# Mutational analysis of a nanobody designed against a Diphyllobothriidae exonuclease domain-containing protein

Target sequence: MAYALDCEMIAVYLPTSKKLKSIAARVSIVDSFGKVVIDEYCQPPYEVYSYNTEYSGITSDHLIGKMPYEELRSIVSALIEKKRIVGHDLKNDFRALGINHPGRLRFDTATDRTLRELAHLPLNKKPKLAKLLYLLTGENDH

Starting nanobody sequence: QVQLQESGGGLVQAGGSLRLSCAASGSISSDVWRGWYRQAPGKQREFVAISQSDIIVAAGSVKGRFTISRDNAKNTVYLQMNSLEPEDTAVYYCNVRLAGPTYWGQGTQVTVSA

In silico complex, binder last:
Amino acid sequence: MAYALDCEMIAVYLPTSKKLKSIAARVSIVDSFGKVVIDEYCQPPYEVYSYNTEYSGITSDHLIGKMPYEELRSIVSALIEKKRIVGHDLKNDFRALGINHPGRLRFDTATDRTLRELAHLPLNKKPKLAKLLYLLTGENDH
Amino acid sequence: QVQLQESGGGLVQAGGSLRLSCAASGSISSDVWRGWYRQAPGKQREFVAISQSDIIVAAGSVKGRFTISRDNAKNTVYLQMNSLEPEDTAVYYCNVRLAGPTYWGQGTQVTVSA
Repeated sequence: MAYALDCEMIAVYLPTSKKLKSIAARVSIVDSFGKVVIDEYCQPPYEVYSYNTEYSGITSDHLIGKMPYEELRSIVSALIEKKRIVGHDLKNDFRALGINHPGRLRFDTATDRTLRELAHLPLNKKPKLAKLLYLLTGENDH
Repeated sequence: QVQLQESGGGLVQAGGSLRLSCAASGSISSDVWRGWYRQAPGKQREFVAISQSDIIVAAGSVKGRFTISRDNAKNTVYLQMNSLEPEDTAVYYCNVRLAGPTYWGQGTQVTVSA
């Protein structure tokens, strides 16, 4: 089975160095039928430098009362284990999640020549990720 | 508005089994996430197993040993725990994650003796 994955990111201060780090604050995952499996926000583990709202769409209000970052990371890690993951520029998403997903299971439209050729269709995140999964794997009802 | 009641905890020897139950007040759609979490003394609460419709996700530390299941007629979710180890000792909580709020039970103690 395969999933499409995308993150929205915010910038936080690392506690010791005070350096800025991009961290996932919203994770969206859909299956090959386009069903939303996960669409969750999380509380960041460190002080927020910027919500990057112009780009992320995230405000501080979105994160109030949400599960801790490490909890969401653990759920996503367990869900995607041994699964094929489709997305765009996935190295950034996995870095922001702190997940080391095997390269053979990554299908990245930013770097894969075959995927870029298939993705010449106009892309919109949610419906197009499900269609991309279908085109690449043929998994939509098996 | 959802009230959750866990039961089935207790003391068991290593290698043993327990079945936890979490009954909910009122009907809950299969489209919502229901799950089990645990918290050992001095540790953060961690997810154990969660389920939505046909999707089941289990933490790596319990995969193959613990199974989440549902009885929709009883509005109840279960956690079957097999091959229990002392490191499984914790308070186990169930939850329901609706759009917006997450509802938690009060917890049930599981103690696994060596």

The site on the target, an exonuclease domain-containing protein from Diphyllobothriidae, comprised a helical face (Glu71, Ser74, Ile75, Ala78, Leu79), strand residues (Val37, Ile38, Glu40) and neighbouring loops, including Lys35, Met67 and Glu81. Residues are numbered sequentially along each chain, not by an antibody scheme. All structures and outcomes reflect a computational view of the interface, and none was measured experimentally. Each round mutated the current lead, initially the starting nanobody, and was judged against it.

## Round 1

R97Y replaced Arg97 in CDR3, which only grazed the target's Glu40, Met67 and Glu71. The modelled interface deteriorated sharply, and no reliable pose emerged. Losing a positive charge near the glutamates may have mattered.

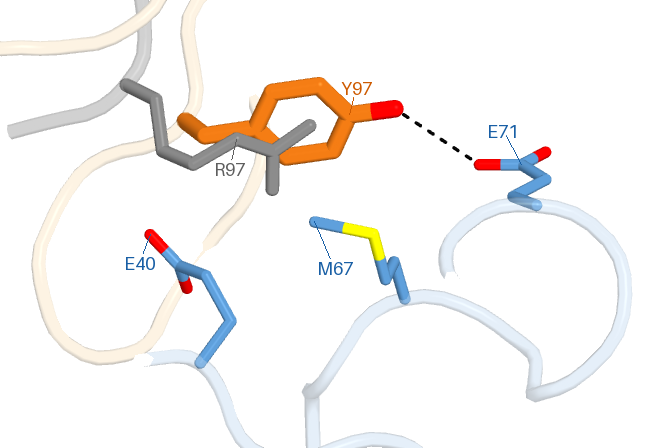
R97Y beside target Glu40, Met67 and Glu71, with the old side chain gray, the new one orange and target residues blue. Throughout, dashed lines are the polar contacts of just the one model drawn; only those that persist from model to model count as bonds in the text.

## Round 2

V57G removed a CDR2 side chain that rested against target Ala78 and Leu79. The variant underperformed in silico and could not be placed with confidence. Glycine probably left this hydrophobic patch uncovered.

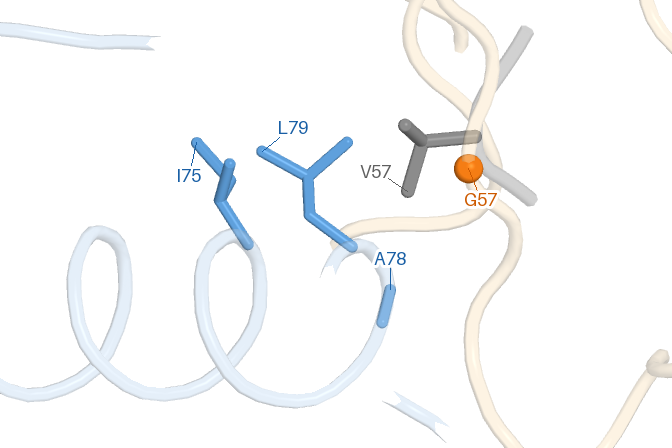
V57G with target Ile75, Ala78 and Leu79.

## Round 3

Q52D, at a CDR2 glutamine that brushed target Lys35, Val36 and Val37, was combined with R97Y, at the arginine near Glu40, Met67 and Glu71. The pair was predicted to impair binding severely and gave no dependable pose. Since R97Y had done likewise alone, the effect of Asp52 remained unknown.

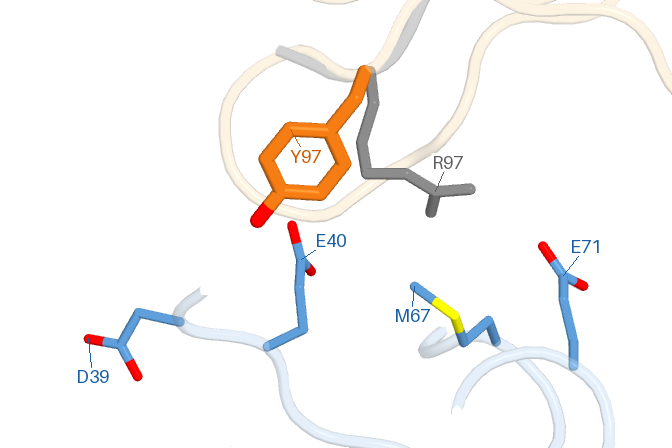
R97Y, laid onto the earlier design's pose, with target Asp39, Glu40, Met67 and Glu71.

## Round 4

A99K changed a CDR3 alanine that had no persistent contact with the target. The modelled interface improved, and the variant became the current lead. Lys99 made no lasting contact either, so the contacts did not explain the gain.

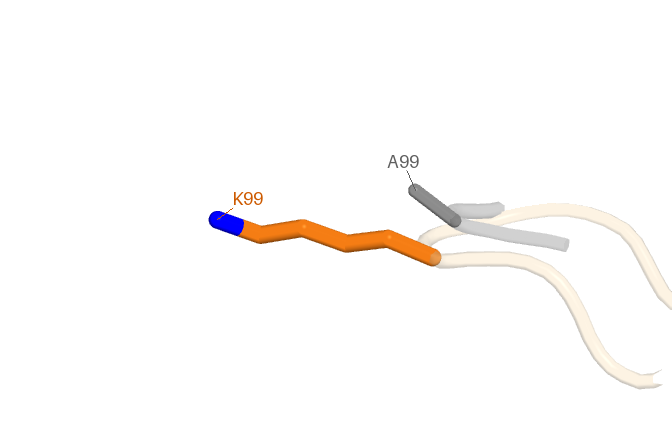
A99K, with no target residue close enough to be drawn.

## Round 5

I50Y enlarged Ile50 in CDR2, which lay against target Ile75. This variant underperformed badly in silico, with no trustworthy pose. The ring was probably too bulky for a space suited to isoleucine.

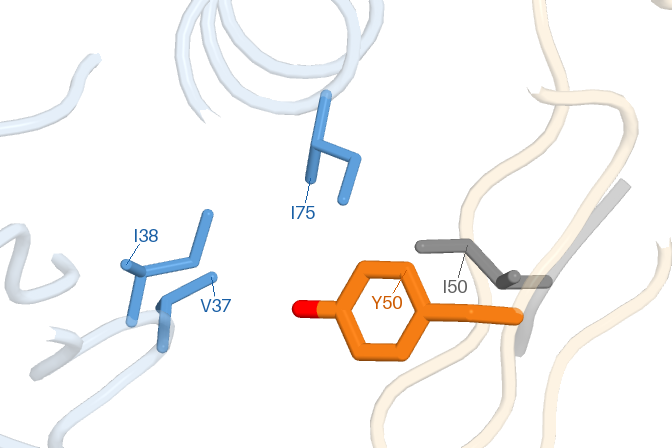
I50Y with target Val37, Ile38 and Ile75.

## Round 6

S53Q and A58P were made together in CDR2, where Ser53 hydrogen-bonded to target Lys35 and Ala58 lightly touched Ala78. The modelled interface deteriorated. Gln53 and Pro58 preserved those contacts, leaving the cause unclear and neither mutation individually accountable.

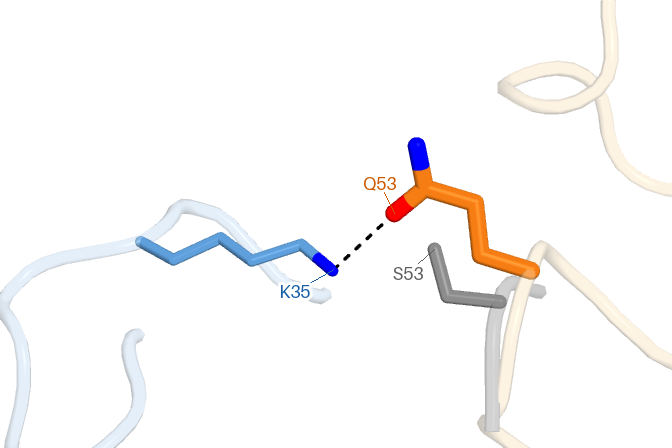
S53Q with target Lys35.

## Round 7

Q52K altered the glutamine skirting target Lys35, Val36 and Val37, while P101G replaced a CDR3 proline with no regular target contact. Together they were predicted to improve binding, and both entered the current lead.

Neither new residue engaged the target steadily, but the pose shifted. The nanobody's Trp33, in CDR1, exchanged its packing and backbone hydrogen bond at target Val37 for a hydrogen bond to Glu40. Its Ser53 released target Lys35, which formed a salt bridge with Asp54 instead, and framework Lys63 gained a hydrogen bond to the target's Ala78 backbone. This rearrangement plausibly produced the gain, although neither mutation could be credited alone.

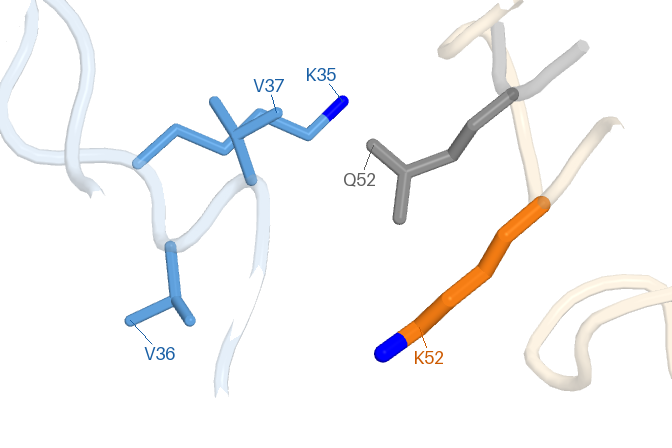
Q52K with target Lys35, Val36 and Val37.

## Round 8

D54K reversed the charge of the CDR2 aspartate paired with target Lys35. The variant underperformed the current lead in silico. Lys54 found no stable partner, consistent with an attraction being replaced by like charges.

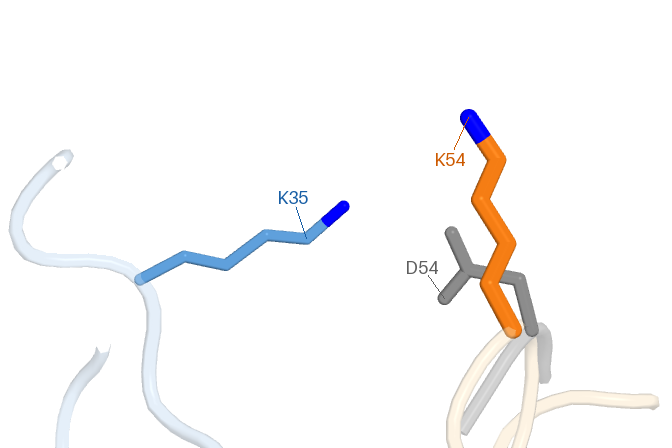
D54K with target Lys35.

## Round 9

I50Q placed a polar side chain where Ile50 met target Ile75. The mutation was predicted to impair binding. Gln50 lost the contact, and although the nanobody's Trp33 now leaned on Ile75, this apparently did not compensate. Together with I50Y, the result suggested a need for a compact, nonpolar residue.

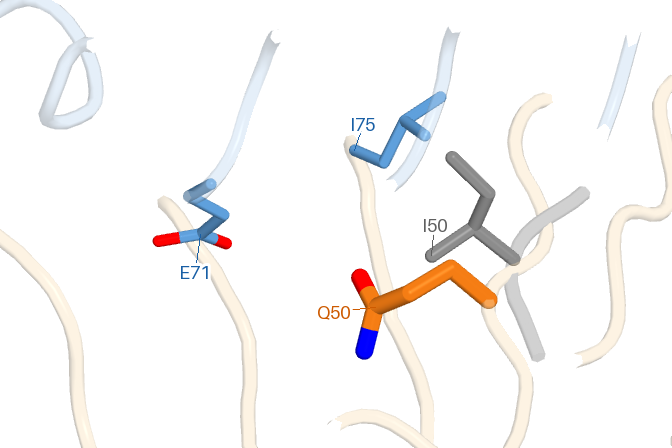
I50Q with target Glu71 and Ile75.

## Round 10

I55F exchanged Ile55, a CDR2 residue seated on target Val37, for an aromatic one. The modelled interface deteriorated greatly, and the pose became uncertain. Hydrophobicity was retained, so size or shape was the likelier problem.

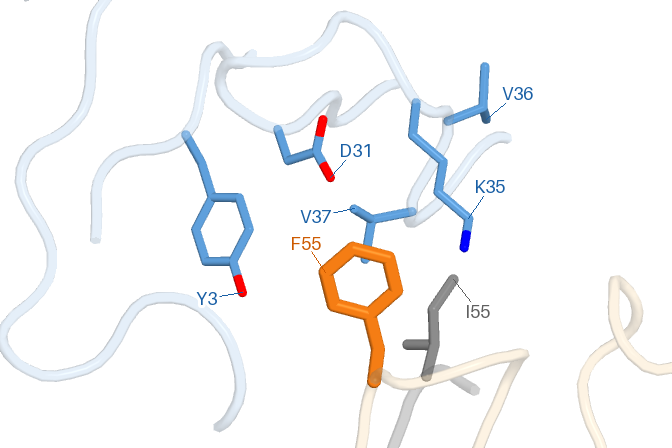
I55F with target Tyr3, Asp31, Lys35, Val36 and Val37.

## Round 11

R97E targeted Arg97, which in the shifted pose lay against target Met67 and formed a salt bridge with Glu71. A large impairment of binding was predicted, without a credible pose. The new carboxylate was presumably repelled by Glu71.

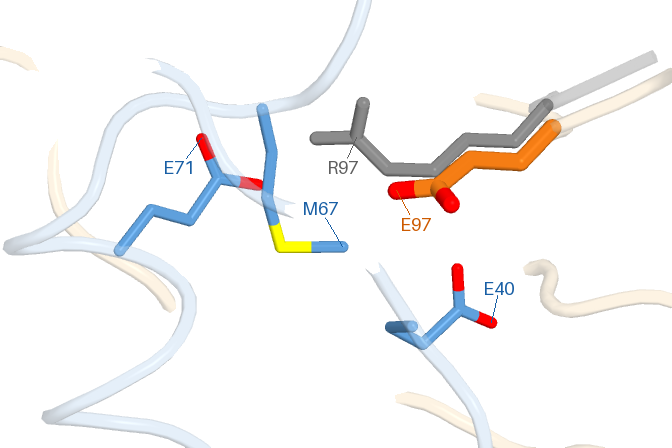
R97E with target Glu40, Met67 and Glu71.

## Round 12

I50L and R97V changed both the residue contacting target Ile75 and the arginine engaging Met67 and Glu71. In silico, the double mutant underperformed by a wide margin and had no well-defined pose. Valine could offer Glu71 no polar partner, and leucine may have fitted differently, but their effects were inseparable.

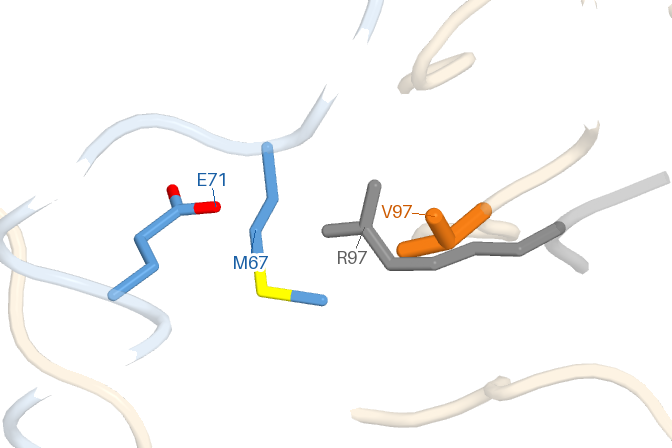
R97V with target Met67 and Glu71.

## Round 13

I55T modified the isoleucine on target Val37, and T102Y enlarged a CDR3 threonine that just reached target Gly65. The combination was predicted to impair binding. Thr55 still lay against Val37 and added a hydrogen bond to its backbone, while Tyr102 hydrogen-bonded to target Glu71. Burying polar groups may have cost more than these bonds returned, though neither mutation was tested alone.

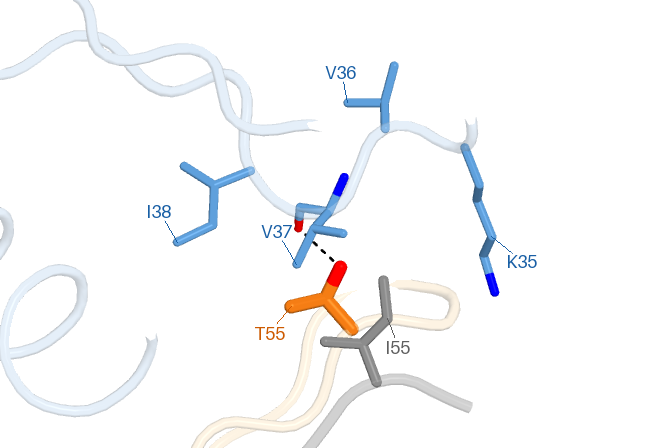
I55T with target Lys35, Val36, Val37 and Ile38.

## Round 14

R97Y was tried again, now with Arg97 lying against target Met67 and paired with Glu71. The variant outperformed the current lead in silico and replaced it.

Tyr97 rested against both residues and hydrogen-bonded to Glu71. Elsewhere in the nanobody, Trp33 gained contact with target Ile38, while framework Tyr37 lost its hydrogen bond to Glu71. The contrast with rounds 1 and 3 suggested that the intervening mutations, perhaps through the shifted pose, had positioned the ring to combine packing with hydrogen bonding.

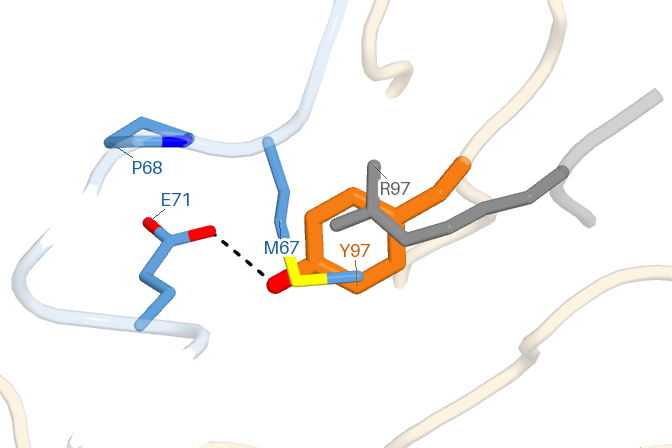
R97Y with target Met67, Pro68 and Glu71.

## Round 15

I55Y put tyrosine in place of the isoleucine covering target Val37. The modelled interface deteriorated markedly. Tyr55 kept that contact and hydrogen-bonded to target Asp31, but other nanobody contacts disappeared: the salt bridge that Lys52 had by then formed with Glu40, the Lys63 bond to the Ala78 backbone, and the packing of Tyr97 against Glu71. As with phenylalanine, the ring probably disturbed the wider fit.

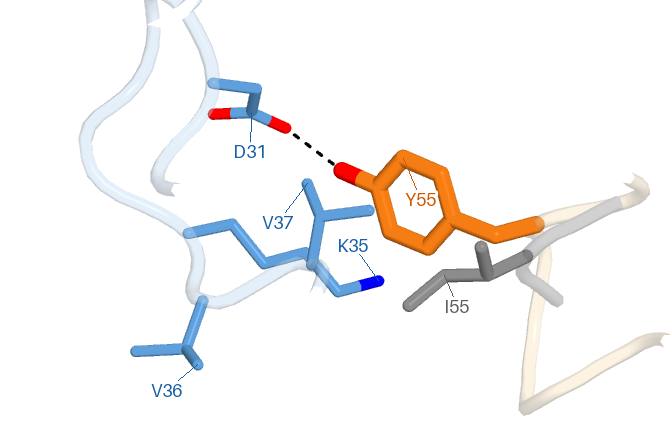
I55Y with target Asp31, Lys35, Val36 and Val37.

## The final design and the preferences of the site

The best design came from round 14 and carried Q52K, R97Y, A99K and P101G. It far outperformed the starting nanobody in silico, and its interface was predicted with confidence.

Final sequence: QVQLQESGGGLVQAGGSLRLSCAASGSISSDVWRGWYRQAPGKQREFVAISKSDIIVAAGSVKGRFTISRDNAKNTVYLQMNSLEPEDTAVYYCNVYLKGGTYWGQGTQVTVSA

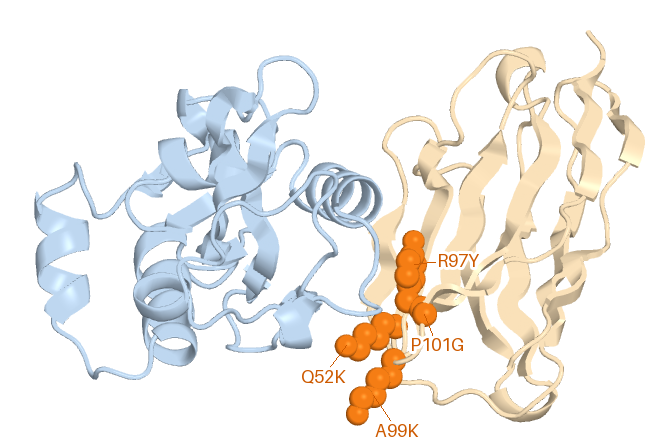
The final complex, with the target pale blue, the nanobody pale orange and side chains differing from the start as orange spheres.

The predictions favored a hydrophobic core of modestly sized aliphatic residues: nanobody Ile50 on target Ile75, Ile55 on Val37, and Val57 across Ile75, Ala78 and Leu79. Aromatic residues flanked it, with framework Phe47 against target Ser74, Ile75 and Ala78, and Trp33 against Ile38 and Glu40, to which it also hydrogen-bonded.

Around this core, the models favored complementary charges, pairing nanobody Asp54 with target Lys35, Lys52 with Glu40, Arg45 with Glu71, and Lys63 with Glu81. Position 97 preferred a long side chain able to cover Met67 and bond to Glu71, with tyrosine surpassing arginine only in the later background.

The predictions disfavored aromatic rings at positions 50 and 55, glutamine at 50, glycine at 57, and like charges facing target Lys35 or Glu71. An added hydrogen bond did not by itself ensure a better modelled interface.